The starting design was a nanobody set against a largely helical surface of a Streptomycetaceae aminoglycoside phosphotransferase. All structures and binding effects described here were computed, not measured.

Target sequence: MGLGDAAVDLIAAWYLLPAHARGVFRTALRADDAAWARGRGWALSTALGELRYYRDSNPAMVTIARHVIREVLTDDGSAP

Starting nanobody, numbered sequentially along the chain: QVQLVESGGGLVQPGGSLRLSCAASGFTISNYLMSWVRQAPGEGFEWVSSIASSGRTYDGDSAKGRFTTSRDDAKNTLYLQMSNLQPEDTGVYYCATLLISGGRITSVSWGQGTQVTVSS

Predicted complex (target, then binder):
């Protein structure tokens, strides 16, 4: 599983940005509903994989993965 | 070791300009999305801009029309050229990226930040 430029661009919304910045970021990337949903799914899938992979070896990444999972799940429907 | 170090901040009068730098070491920035984020005193983080590995830039509301993000892959350095600065732009400016190895994100890397103060 590799991340391309588009995937890395999209997942930054949940890994790097606070919730209130994501709508502005989405608009700047001109991501339509389908692309945004894929990016959100990629962020969730990636974070779940990282949680499993780093569970006993990288506590910092486990913390990041839990944060991203929480961000994706709370960002799921009311507004951008 | 992987490191991002911001510099170029300072005190500037309203309407003035500054150029921020983010020097990277321990990895090459050429394949990564690089971002600028800022935090004003007592506030949360605000996304300023990003630049993709392709050179494509994405600007937040605060950056549009005033700030230009660029990268110099030969110097492994990210830049933020800021113009027409206003007191609302005061804050600590950070660069950040996602590091990838073996198809996984291995860390979220941030610099220590550089202070920008816009005041008379």
């Amino acid at each position: 599983m590799g991340l391309g430029d588009a995937a890395v661009d999209l997942i930054a919304a949940w890994y790097l940005l606070p919730a209130h910045a994501r709508g502005v970021f989405r608009t700047a990337l001109r991501a339509d509903d389908a692309a945004w949903a894929r990016g959100r799914g990629w962020a969730l899938s990636t974070a779940l994989g990282e949680l499993r992979y780093y569970r006993d070896s990288n506590p910092a990444m486990v913390t990041i993965a839990r944060h991203v999972i929480r961000e994706v799940l709370t960002d799921d429907g009311s507004a951008p | 070791q992987v490191q991002l170090v911001e510099s170029g901040g300072g005190l500037v009068q309203p309407g003035g300009s500054l150029r921020l730098s983010c020097a990277a070491s321990g990895f090459t920035i050429s394949n990564y999305l690089m971002s600028w984020v800022r935090q004003a005193p007592g506030e949360g983080f605000e996304w300023v801009s990003s630049i993709a590995s392709s050179g494509r830039t994405y600007d937040g509301d605060s950056a549009k029309g005033r700030f230009t993000t660029s990268r110099d892959d030969a110097k492994n350095t990210l830049y933020l050229q800021m113009s027409n600065l206003q007191p609302e732009d005061t804050g600590v400016y950070y660069c950040a990226t996602l590091l990838i190895s073996g198809g996984r994100i291995t860390s979220v890397s941030w610099g220590q930040g550089t202070q920008v103060t816009v005041s008379s």

In the binder's CDR3, Leu98 lay against target Ile11, Ala12, Tyr15 and Leu16, while Ile105 contacted Tyr15, Glu50 and Met61 and made backbone hydrogen bonds to Glu50 and Tyr54. The binder's framework Trp47 covered target Leu17, Val24, Phe25 and Ala28, with its CDR2 Tyr58 alongside on Ala28 and Leu29.

The first variant, L98P, greatly decreased predicted affinity. It could not be placed reliably on the target. Proline probably filled the hydrophobic patch around target Ala12 and Leu16 poorly, and its constrained backbone may have distorted CDR3.

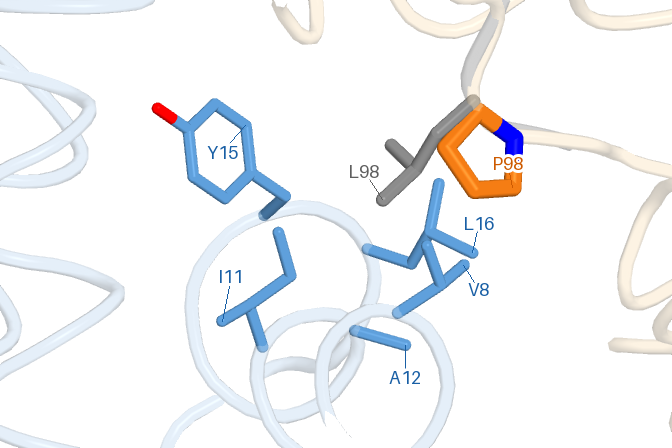
L98P laid onto the earlier pose, with the old side chain gray, the new one orange, and target residues including Ala12 and Leu16 blue. The close-ups each come from a single predicted structure, whose polar contacts are dashed; the text counts only contacts that most of the models share.

T106L with S107K gave weaker predicted binding. Both original CDR3 residues had only grazed target Met61, and the variant's pose was uncertain, so the contacts did not explain the loss.

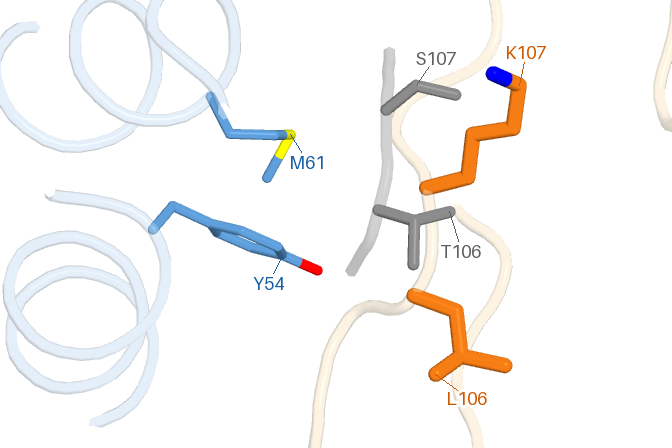
T106L and S107K beside target Tyr54 and Met61.

R104W was inferior by the score. Binder Arg104 had rested on target Tyr53, and no dependable pose emerged with tryptophan. A rigid, uncharged ring may have suited this site, close to target Glu50, less than a flexible cation.

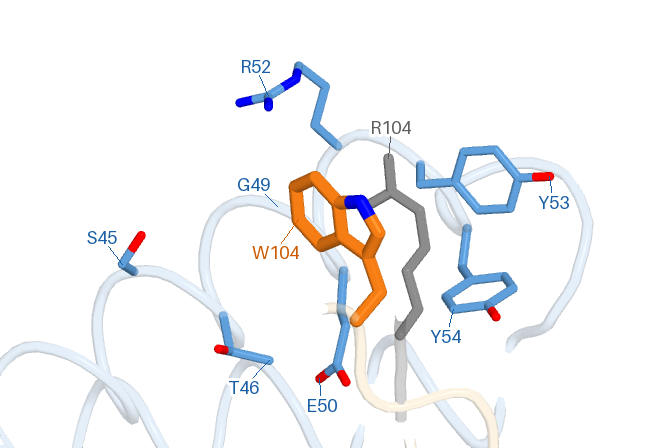
R104W near target Glu50, Arg52 and Tyr53.

With S53N and G103E, predicted affinity decreased. Binder Ser53 had brushed target Asp5, and Gly103 had no stable partner. The binding mode became uncertain, and neither mutation could be singled out.

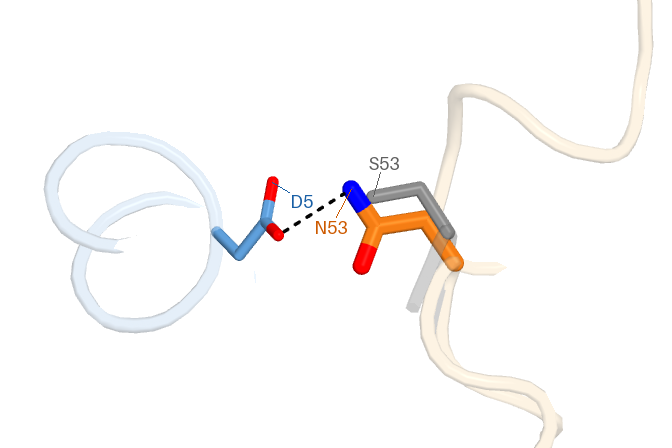
S53N beside target Asp5.

Combining L33F, S53K and L98F strengthened predicted binding, and this variant became the working design. In CDR1, Phe33 kept leucine's contact with target Asp9 and added Ala12, Leu16 and Phe25. Binder Lys53 reached the acidic Asp5, while Phe98 gained target Val8 and gave up Tyr15. Broader hydrophobic coverage and complementary charge were both plausible contributors.

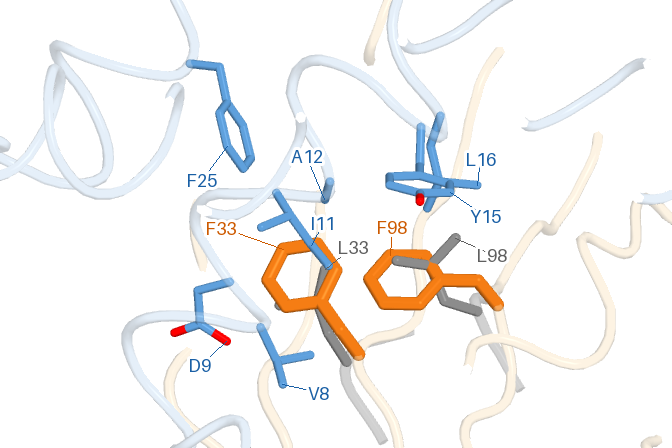
L98F and L33F among target Val8, Asp9, Ala12, Leu16 and Phe25.

I105V was superior by the score and was carried forward. Valine retained the contacts with target Tyr15, Glu50 and Met61 and the backbone hydrogen bonds. The unchanged contacts left the gain unexplained, although a branched side chain one carbon smaller may have fitted more easily.

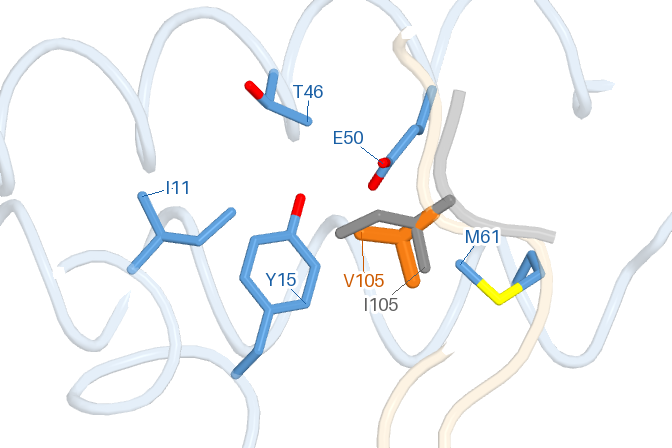
I105V with target Tyr15, Glu50 and Met61.

A52Y together with K53Y made predicted binding much weaker. Binder Tyr52 leaned on target Asp5 and Asp9, but Tyr53 could not replace the salt bridge that Lys53 made with Asp5 in the working design. Binder Ala96 and Ile100 also lost target Leu16 and Val8, respectively, suggesting that the bulky rings disturbed packing beyond CDR2.

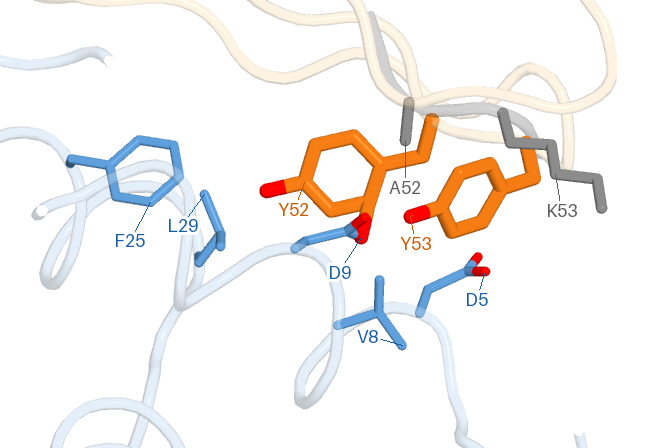
K53Y and A52Y near target Asp5 and Asp9.

Predicted affinity fell sharply with F33Y, K53R and R104I. The variant had no reliable pose. Arginine preserved the charge facing target Asp5, but Tyr33 brought a hydroxyl to a largely nonpolar site, and Ile104 removed a cation from beside target Glu50 and Tyr53. Their separate effects were unresolved.

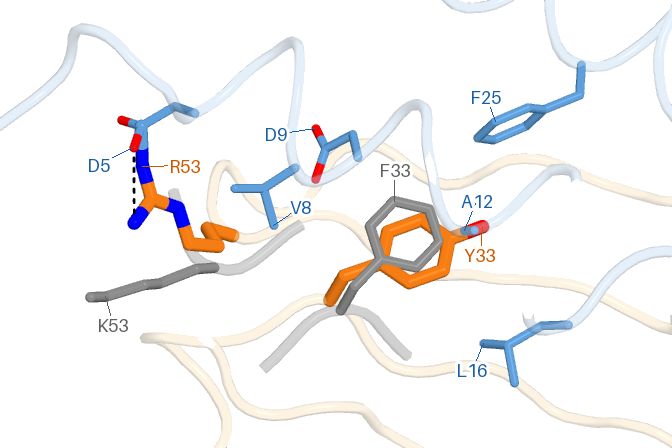
F33Y and K53R near target Asp5, Asp9, Leu16 and Phe25.

S50A left predicted affinity essentially unchanged and was not adopted. Neither side chain at this CDR2 position engaged the target steadily. The Lys53 salt bridge and the contact of binder Ala96 with target Leu16 both disappeared, suggesting that neither was essential.

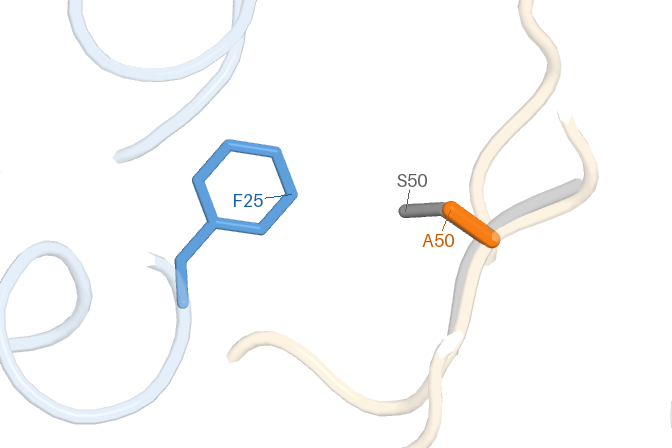
S50A near target Phe25.

V105A was far inferior by the score. The contacts and backbone hydrogen bonds of valine gave way to an uncertain pose. Since isoleucine and valine had both occupied the site between target Tyr15, Glu50 and Met61, a lone methyl group was probably too small to anchor the loop.

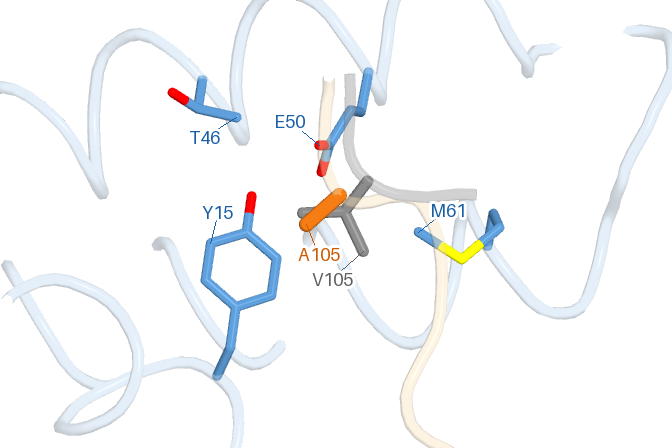
V105A laid onto the earlier pose, with target Tyr15, Glu50 and Met61.

The combination of S50G, R104N and S107W caused a large decrease in predicted affinity. No trustworthy pose was obtained. Of the replaced binder residues, only Arg104 had made substantial contact, with target Glu50 and Tyr53. Its removal was a possible cause, as were the flexibility of glycine and the bulk of tryptophan.

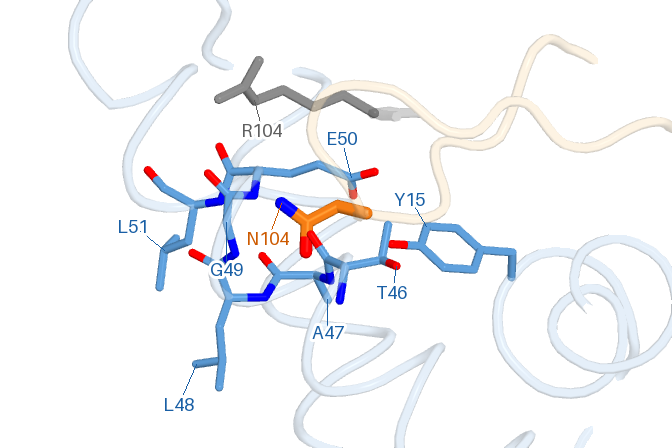
R104N laid onto the earlier pose, near target Thr46, Gly49 and Glu50.

F33L with D59L increased predicted affinity, giving a new working design. The restored Leu33 contacted only target Asp9, the Lys53 salt bridge was lost, and binder Leu59 skimmed target Ala28 as aspartate had done. The contacts therefore did not account for the gain. Removing a charge beside a nonpolar surface may have helped, and the broader reach of Phe33 appeared dispensable.

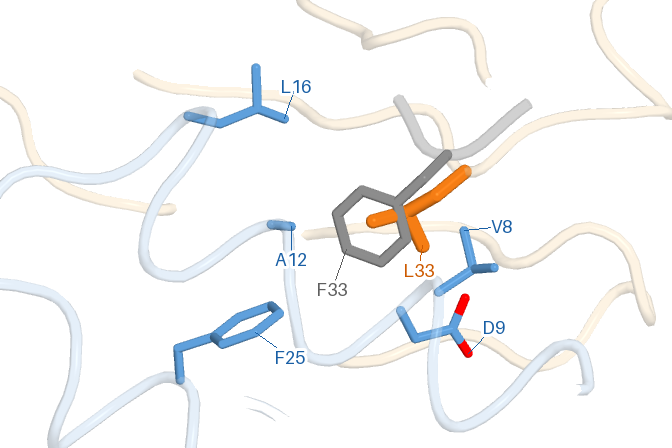
F33L with target Asp9, Ala12, Leu16 and Phe25.

Predicted binding was weaker with Y58L, A96L and G103W. Binder Leu58 lay on target Phe25 and Ala28, lacking tyrosine's contact with Leu29 and the hydrogen bond it now made to Asp9. Leu96 pressed on target Leu16, while Trp103 found no steady partner. The pose shifted, so that binder Leu33 gained a backbone hydrogen bond to Asp9 and contacts with Phe25 and Leu29. Meanwhile, framework Phe45 lost target Pro18 and His20, and Trp47 lost Val24, which apparently outweighed those gains.

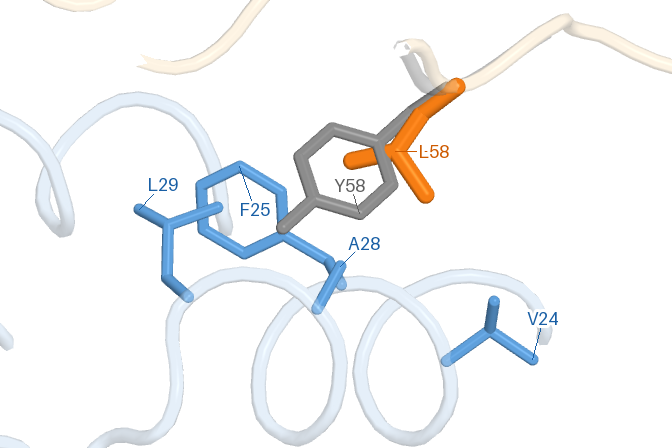
Y58L near target Phe25, Ala28 and Leu29, with the old binder laid onto the new pose.

K53S, Y58F and F98L together were far inferior by the score. Binder Ser53 lost a faint contact with target Asp5. Phe58, lacking a hydroxyl, gave up the Asp9 hydrogen bond as well as Ala28, keeping Leu29. Leu98 no longer reached target Val8. The result was consistent with a role for the Tyr58 hydroxyl or the Phe98 ring, but isolated neither.

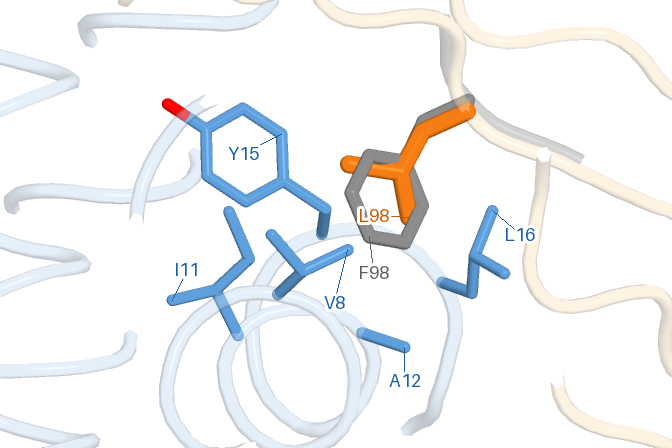
F98L against target Val8, Ile11, Ala12, Tyr15 and Leu16.

F98L, V105H and T106V markedly decreased predicted affinity. The variant could not be positioned with confidence. It altered both CDR3 residues that contacted target Tyr15, shrinking one and putting a polar ring in place of the compact valine, so either could have contributed, as could the change at the peripheral Thr106.

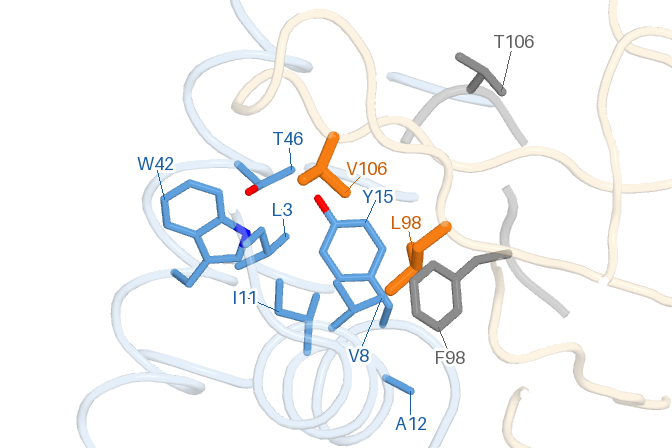
F98L and T106V with target residues including Val8, Ile11, Tyr15 and Trp42.

With Y58K, L59W and T106I, predicted binding became much weaker. Binder Lys58 only grazed target Ala28, losing Leu29 and the Asp9 hydrogen bond, while Trp59 and Ile106 made no lasting contact. Loss of the tyrosine, the best connected of the replaced residues, was a likely contributor.

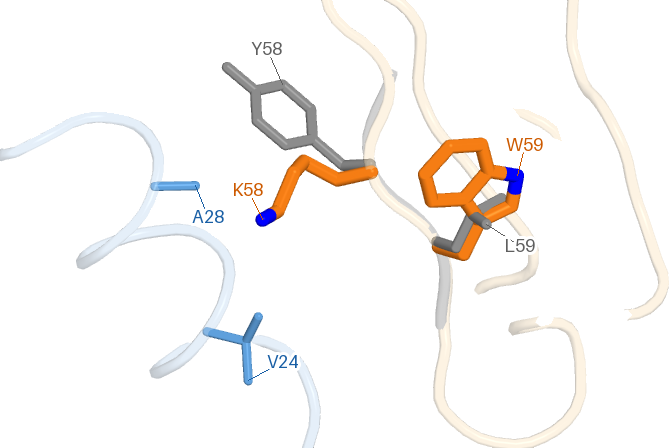
Y58K and L59W near target Val24 and Ala28, with the old binder laid onto the new pose.

The best design overall carried S53K, D59L, L98F and I105V. It was far superior to the starting design by the score, and its interface was predicted with confidence.

Final sequence: QVQLVESGGGLVQPGGSLRLSCAASGFTISNYLMSWVRQAPGEGFEWVSSIAKSGRTYLGDSAKGRFTTSRDDAKNTLYLQMSNLQPEDTGVYYCATFLISGGRVTSVSWGQGTQVTVSS

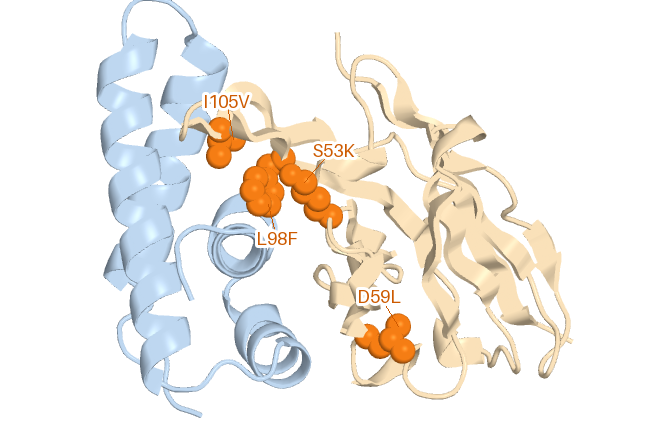
The final complex, with the target pale blue, the binder pale orange, and side chains differing from the start as orange spheres.

The predictions favored hydrophobic CDR3 anchors: a large residue at binder position 98, preferably phenylalanine, over the target helix from Val8 to Leu16, and valine at 105 against Tyr15, Glu50 and Met61, with its backbone bonded to Glu50 and Tyr54. They also favored keeping Arg104 beside target Glu50 and Tyr53, and Tyr58 spanning Asp9, Ala28 and Leu29, although the latter was only ever changed in combination. Framework Phe45 and Trp47, never mutated, covered the target stretch from Leu17 to Ala28. Leucine sufficed at binder position 33 and may have helped at 59, whereas a salt bridge to target Asp5 appeared optional. The predictions disfavored proline at 98, alanine at 105 and tryptophan at 104, along with combinations that placed tyrosines at 52 and 53 or loosened the framework contacts.